Designing a minibinder against RNA polymerase subunit sigma-24

This site on RNA polymerase subunit sigma-24, from unclassified Acidobacteriota, mixes nonpolar helical surface with glutamates, lysines and arginines. A binder has to cover the hydrophobic side chains without stranding nearby charges away from water or a partner.

Target sequence: MEFEAIARQYSGMLYRHIHRMVGNREDAQDILQDVLLLIFRKLHTFRGDASMKTWVFRIASNRAIDFIRQSRRRPTEALDEKLATKESPLAFTQRQAEIDALGHALDQLPAEQRQVVILKEIDGLTFREISEITQIPENTAKTRMYTSLRKLRDILADNPDPETPDKQEMQK

Starting binder, 67 residues: MINLRVAVLMHLFSNDPELYRRLEEVVAEAQAKGNATSGEVLDALMDVIEEDIDNDDDDDDRRRRRR

The two are predicted to dock like this:
Amino acid sequence: MEFEAIARQYSGMLYRHIHRMVGNREDAQDILQDVLLLIFRKLHTFRGDASMKTWVFRIASNRAIDFIRQSRRRPTEALDEKLATKESPLAFTQRQAEIDALGHALDQLPAEQRQVVILKEIDGLTFREISEITQIPENTAKTRMYTSLRKLRDILADNPDPETPDKQEMQK
Amino acid sequence: MINLRVAVLMHLFSNDPELYRRLEEVVAEAQAKGNATSGEVLDALMDVIEEDIDNDDDDDDRRRRRR
């Protein structure tokens, strides 16, 4: 498969993964460029032992993890400002607040936990594919997913909006 | 969906329409009863999500039929 076709097919998906991992548009764009260059350089070594999808996601996700561990992230910004042009003004505002809060909550997860959550629920990968990408056993990936989601729930609970809609709605 | 915490958790699953619908049912039941706290709703959502994870990747035809 030619590099241009791979880049066309996967760049959007890889950008979304990287952006959700690192929480900053400029960092995600820089990382995506590095990832595409690595794919280009390594494409001739690809033997089909894994699917092309899991192979490119492994490169992208490993690079994002490396970036996070080096602690060179820019401040977290709103994750979906460029994608939310098709909604009504009211729905756009509500969706943007949800996306921002999700991004901040994900940023508080350890990188390996964040990785599994994003691969599974945002990138749509199976636990088998996640196992191939992360090099951990499939059952370990499921356990990490459980642990990660419960930590995410706790993070969300520790940052309540005390003013209002939450208390009124939940009391009913 | 009514508070930001619950909405954020549900938003994570917005790309899985069947699971999302089940989560909406949990929220609707909690609203109809009117006595659930935000934490209780989150816990109920987590139960549904964890059950879905247990069933989703066991390699039967169920996984191939998700839409």

Every structure and effect here is a computational prediction, unconfirmed by experiment. Initially, binder helix 1 lies against target residues including E98, L102 and L156, while helix 3 runs along target Y146, L149 and R153. Mutations are always in the binder, and each candidate is built from and compared with the baseline, the best design so far.

1. D54F replaces a helix 3 aspartate that hydrogen bonds to target Y146. Predicted affinity increases, and the candidate becomes the baseline. F54 lies against target K142, T143 and Y146 in a shifted pose, where binder M46 and E50 add contacts with Y146. The broader nonpolar contact probably outweighs the loss of two salt bridges, from binder E50 and D56 to target R150 and K120.

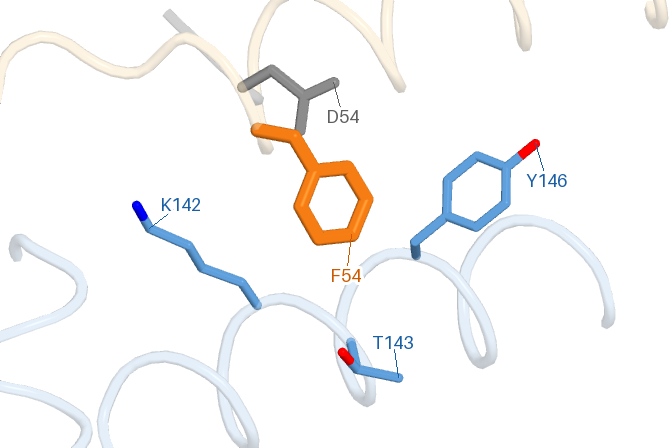
D54F with target K142, T143 and Y146, showing the old side chain in gray, the new one in orange and target residues in blue. Each close-up shows one of several predicted models, with close polar atoms joined by dashes; the text goes by what most predictions agree on, which may be fewer bonds.

2. I49L changes a helix 3 isoleucine that only grazes target L149. The mutation is computed to be favorable and is kept. L49 now rests against L149, suggesting that moving the side chain's branch farther from the backbone gives a closer fit at the same volume.

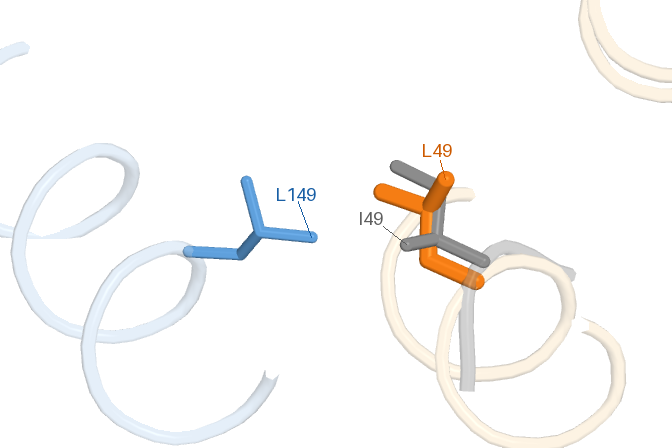
I49L with target L149.

3. D61Y replaces a helix 4 aspartate with no stable target contact. Predicted affinity is essentially unchanged, so the baseline stands. The pose shifts, but the tyrosine finds no lasting partner either.

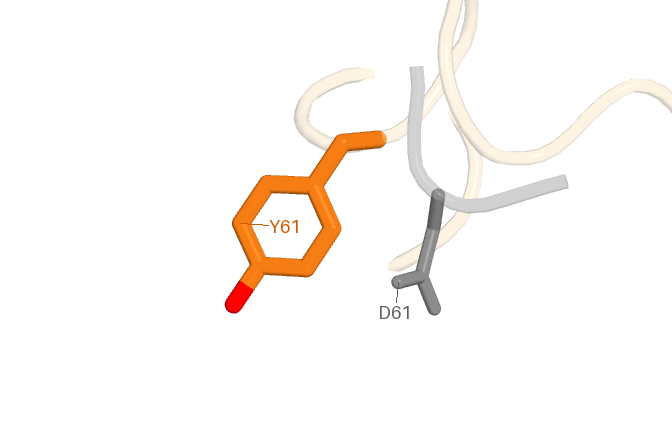
D61Y, with the old binder overlaid on the new pose and no target residue near enough to draw.

4. D59H alters another helix 4 aspartate that does not engage the target. The predicted effect is neutral, and D59 stays. Histidine is equally unengaged, and the loss of contact between binder L4 and target E98 has no evident cost.

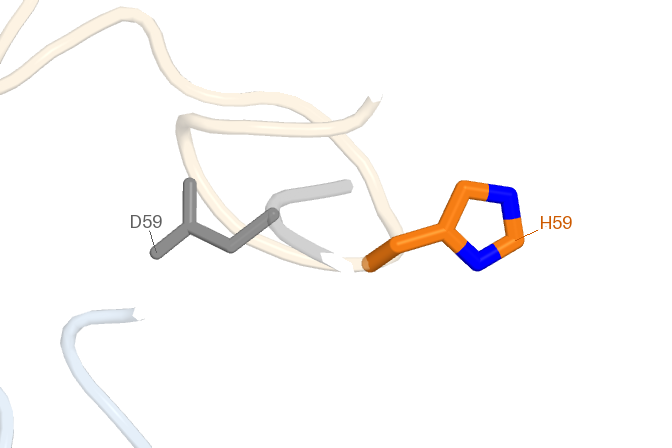
D59H, with the old binder superimposed on the new pose and no target residue within drawing range.

5. I53M changes a helix 3 isoleucine nestled among target F127, K142, M145 and Y146. The modelled interface deteriorates sharply, and the candidate is dropped. Methionine keeps M145 and Y146 and reaches target L149, but gives up F127 and K142. A flexible, unbranched chain apparently fills this hollow less well than isoleucine.

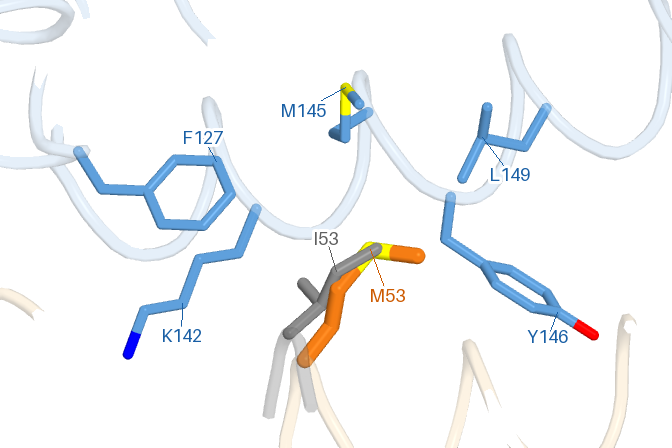
I53M among target F127, K142, M145, Y146 and L149.

6. F54Y adds a hydroxyl to the ring that contacts target K142, T143 and Y146. Predicted affinity holds level, and F54 remains. Tyrosine retains K142 and Y146 but not T143, and binder V8 loses target E98. The ring common to both residues is probably what counts.

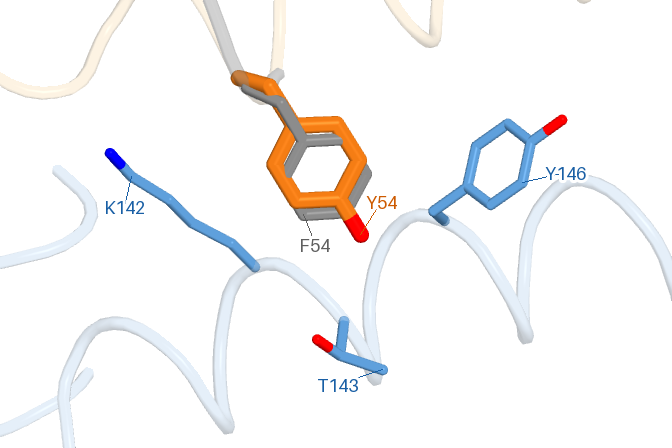
F54Y with target K142, T143 and Y146.

7. R5M, A7G and D43H come together. In helix 1, R5 touches target L156 and A157, and A7 touches target E98; D43 in helix 3 forms a salt bridge with target R153. The predicted effect is negative, and none is kept. M5 preserves the arginine's contacts, but G7 scarcely reaches E98 and H43 has no stable partner. The missing salt bridge or glycine's poor helix propensity could be responsible.

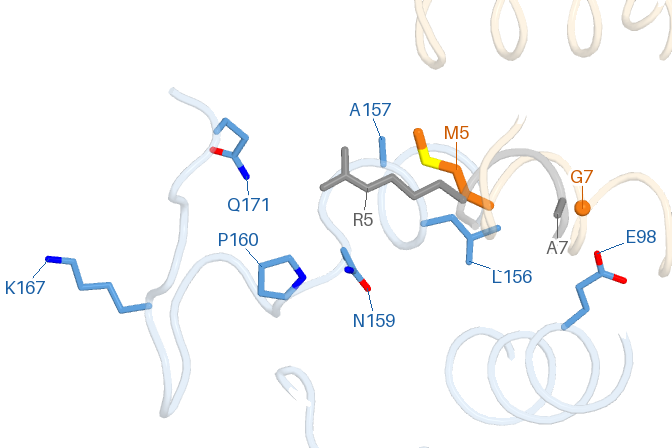
R5M and A7G with nearby target residues, including E98, L156 and A157.

8. L12E puts a carboxylate in helix 1, where leucine contacts target L102, V117, E121 and I122. Predicted affinity decreases steeply, and L12 stays. The binder can no longer be placed with confidence, so its new contacts are unknown. Burying a negative charge among nonpolar residues and beside E121 is a likely cause.

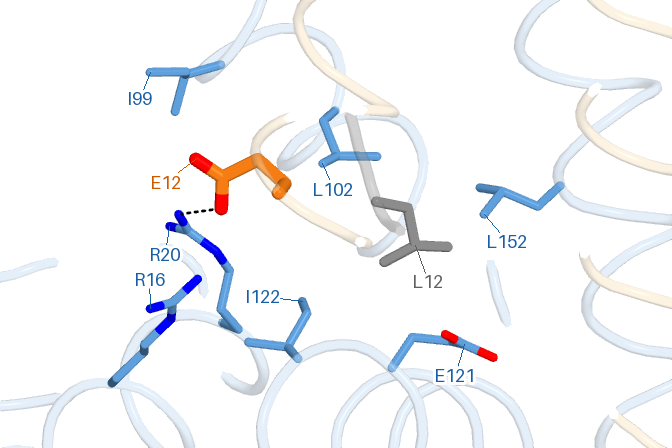
L12E with surrounding target residues, including L102, E121 and I122.

9. F13Y modifies a helix 1 ring lying against target E121 and L149. This is computed to be unfavorable and is set aside. Tyrosine keeps both neighbors, and binder R5 gains a hydrogen bond to the backbone of target A157, so the contacts do not explain the result. Partial burial of the hydroxyl is one possibility.

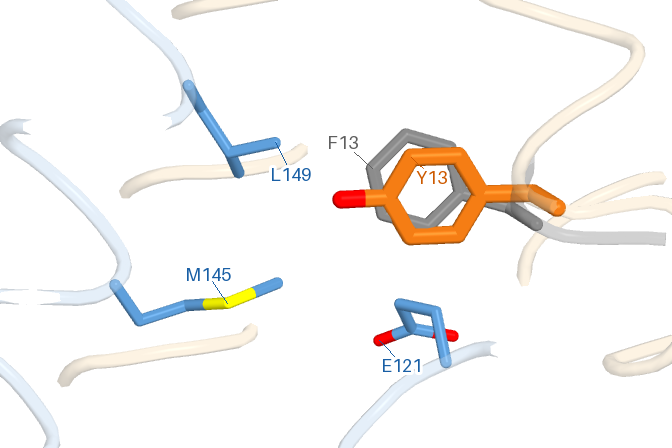
F13Y with target E121, M145 and L149.

10. L9M, H11L and E50R span two helices. In helix 1, L9 brushes target L156, and H11 only skims target E98, I99 and L102; E50 in helix 3 leans on target Y146. The modelled interface improves, and all three enter the baseline. M9 reaches target L152, R153 and L156, L11 settles against E98, I99 and L102, and R50 stays on Y146. Fuller packing along helix 1 is a plausible reason, though no single mutation can be credited.

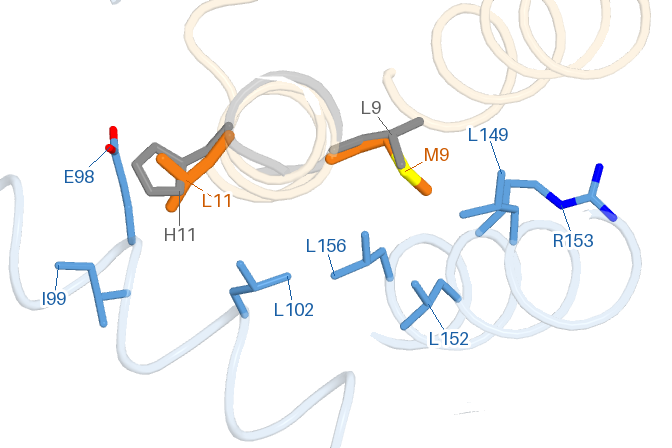
H11L and L9M with target residues including E98, I99, L102, L152, R153 and L156.

11. L12F enlarges the leucine that now touches target V117, E121 and I122. The predicted effect is strongly negative, leaving the baseline in place. The ring keeps V117 but trades E121 and I122 for target L102, L106 and L152. Hydrophobicity alone seems insufficient here, and the ring may be too bulky to sit as leucine does.

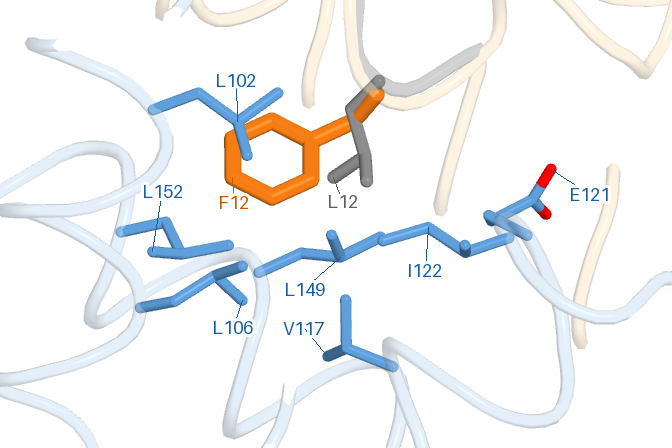
L12F among target residues including L102, L106, V117, E121, I122 and L152.

12. R5P, D56T and D61Y are combined. R5 touches target L156 and P160 and hydrogen bonds to the L156 backbone, loop residue D56 grazes target K142, and D61 has no regular partner. Predicted affinity increases, making this the baseline. P5 still touches L156 and P160, T56 is free of the target, and Y61 lies against target K120, L125 and T126, hydrogen bonding to the K120 backbone. In the shifted pose, binder R62 pairs with target E129, though near the positive target K53, and binder R65 hydrogen bonds to the backbone of target E121. Binder L12 and F54 lose target I122 and T143, respectively. Docking of helix 4 may explain the gain, but D61Y alone is neutral in candidate 3, so any benefit from it appears to depend on context.

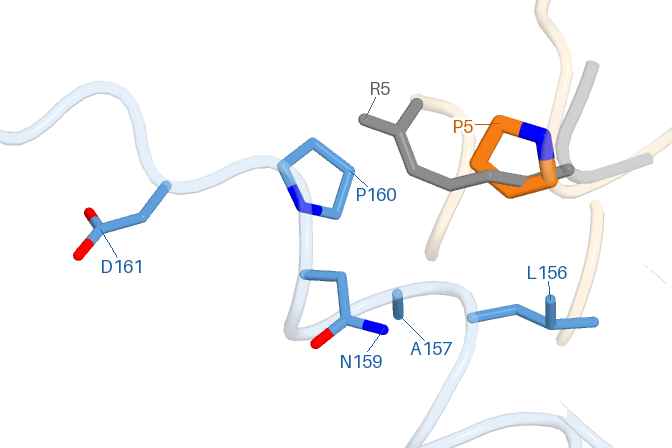
R5P with target L156, A157, N159, P160 and D161.

13. G39S adds a side chain at a helix 3 position without stable target contact. The modelled interface is about as good as before, and G39 is retained. Serine also stays clear of the target, and renewed contact between binder L12 and target L102 brings no evident benefit.

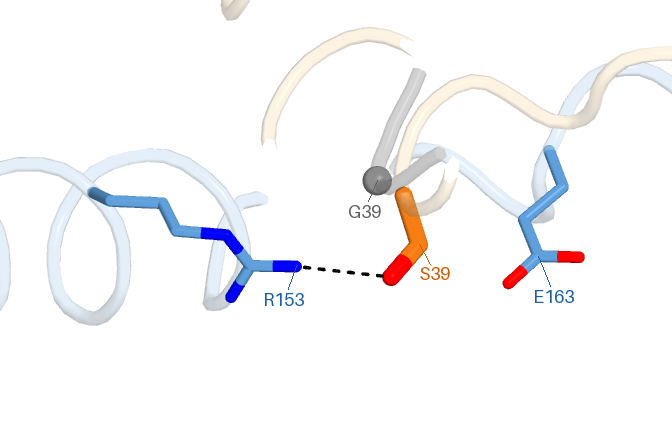
G39S with target R153 and E163.

14. L4N, L42W and R50F replace a helix 1 leucine on target E98, a helix 3 leucine on target R153 and A157, and the arginine on target Y146. Together they are computed to be neutral and are not adopted. N4 disengages, W42 adds target L156, and F50 keeps Y146. Gains in packing may offset losses elsewhere, including the salt bridge from binder D43 to R153.

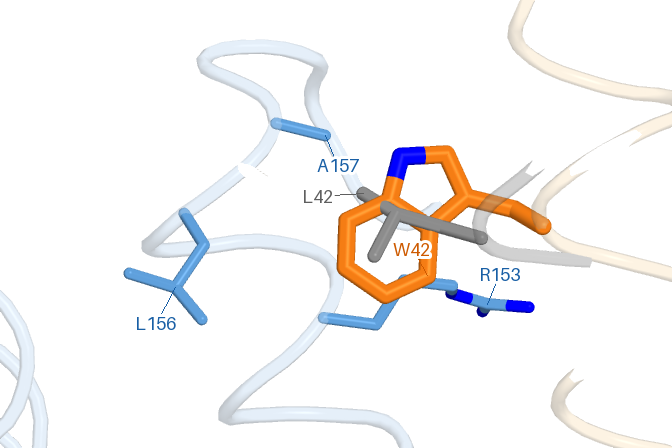
L42W with target R153, L156 and A157.

15. P5L, L49G and R62K affect three helices. P5 contacts target L156 and P160, L49 contacts target L149, and R62 touches target T126 while pairing with target E129. Predicted affinity decreases, and the set is discarded. L5 touches target L156 and A157, and K62 keeps the arginine's partners, but G49 loses L149 altogether. That gap, along with a more flexible helix, is the likeliest cause, although it is not tested alone.

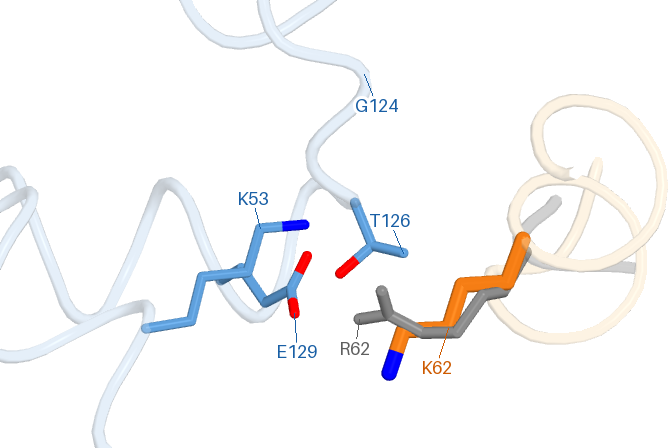
R62K with target K53, G124, T126 and E129.

16. L11I, L12V and R50D change residues that contact, in turn, the target's E98, I99 and L102 patch, its V117 and E121, and its Y146. There is no appreciable predicted effect, and the baseline is unchanged. I11 and D50 keep the same partners, while V12 touches L102 instead. In this combination, position 12 seems to tolerate a smaller aliphatic residue and position 50 a reversed charge.

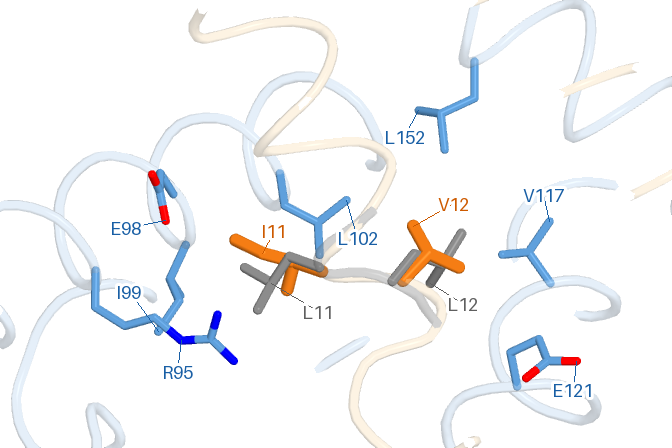
L11I and L12V with target residues including E98, I99, L102, V117 and E121.

17. L11M, L12D and M46D replace those same two leucines and a helix 3 methionine spanning target Y146, L149, R150 and R153. The candidate is computed to be highly unfavorable and is rejected. The pose shifts, with M11 only skimming target R95, D12 losing stable contact, and D46 retaining just Y146, to which it hydrogen bonds. Binder A7 and V8 also lose contacts. Two carboxylates on the nonpolar face probably disrupt it, consistent with L12E.

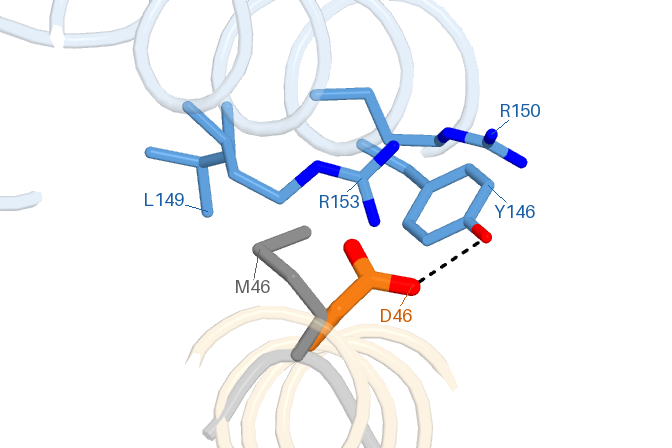
M46D with target Y146, L149, R150 and R153.

18. L49F, I53A and Y61A are introduced together. L49 touches target L149, I53 sits among target F127, K142, M145 and Y146, and Y61 covers target K120, L125 and T126. The modelled interface deteriorates greatly, so none carries forward. In an altered pose, F49 contacts Y146 and L149, but A53 hardly reaches K142 and A61 has no lasting contact. Removing two well-packed side chains likely costs more than the new ring can supply, though their shares cannot be separated.

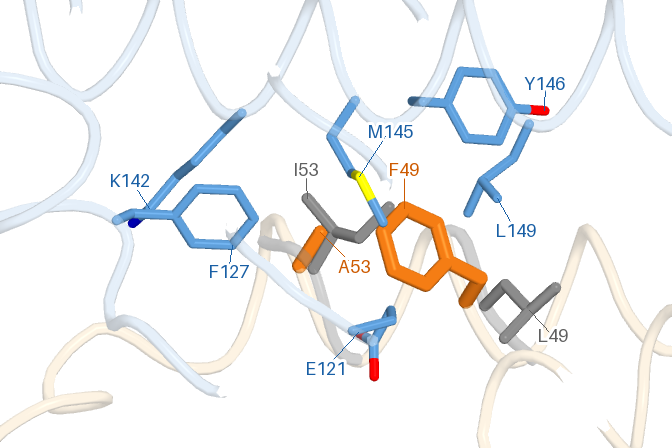
I53A and L49F with target E121, F127, K142, M145, Y146 and L149.

19. F13D exchanges the ring against target E121 and L149 for a short acid. The predicted effect is negative, and F13 stays. Aspartate loses that packing and sits near the negative E121, while binder M9 trades target L152 and R153 for L149. Lost nonpolar contact and charge repulsion probably both contribute.

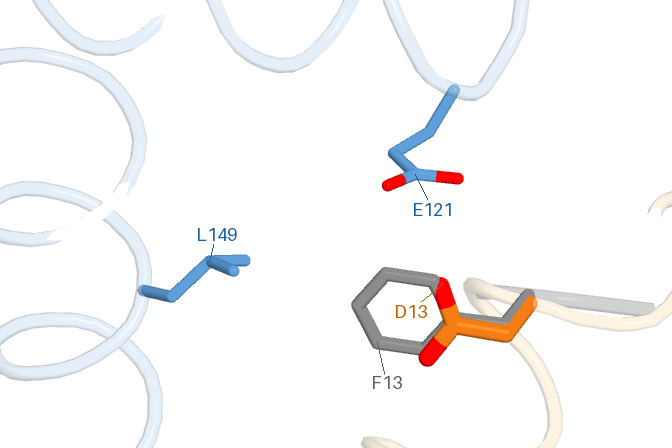
F13D with target E121 and L149.

The best design is candidate 12, which carries R5P, L9M, H11L, I49L, E50R, D54F, D56T and D61Y. Its interface is modelled with confidence, and its predicted affinity is far above that of the starting binder.

Final sequence: MINLPVAVMMLLFSNDPELYRRLEEVVAEAQAKGNATSGEVLDALMDVLREDIFNTDDDDYRRRRRR

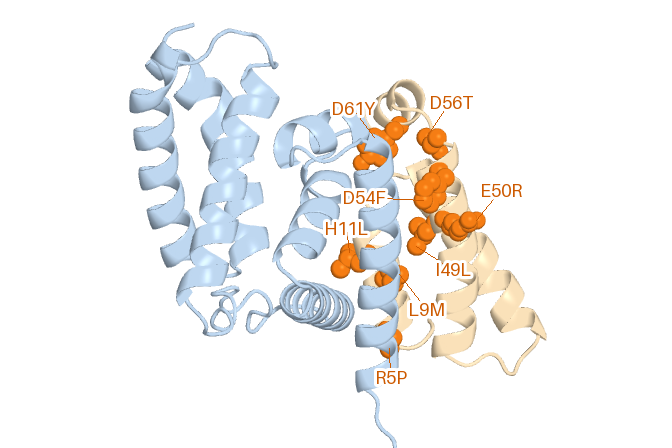
The final complex, with the target in pale blue, the binder in pale orange and side chains that differ from the start as orange spheres.

The predictions favor a closely fitted hydrophobic face on binder helices 1 and 3. On helix 1, they favor a modest aliphatic residue at position 12, near target V117 and E121, and phenylalanine at 13, against target L149. M9 and L11 extend this face, though their support comes from a combined change. On helix 3, they favor leucine at 49, isoleucine at 53 and an aromatic ring at 54, which together with M46 cover the target helix from K142 to R153.

At the edges, the favored design pairs binder D43 and R62 with target R153 and E129, and lays binder Y61 against target K120, L125 and T126. Position 50 appears permissive. The predictions argue against acids at 12 or 13, phenylalanine at 12, tyrosine at 13 and methionine at 53. With less certainty, because the mutations come in groups, they also discourage an acid at 46 and very small side chains at 49, 53 or 61.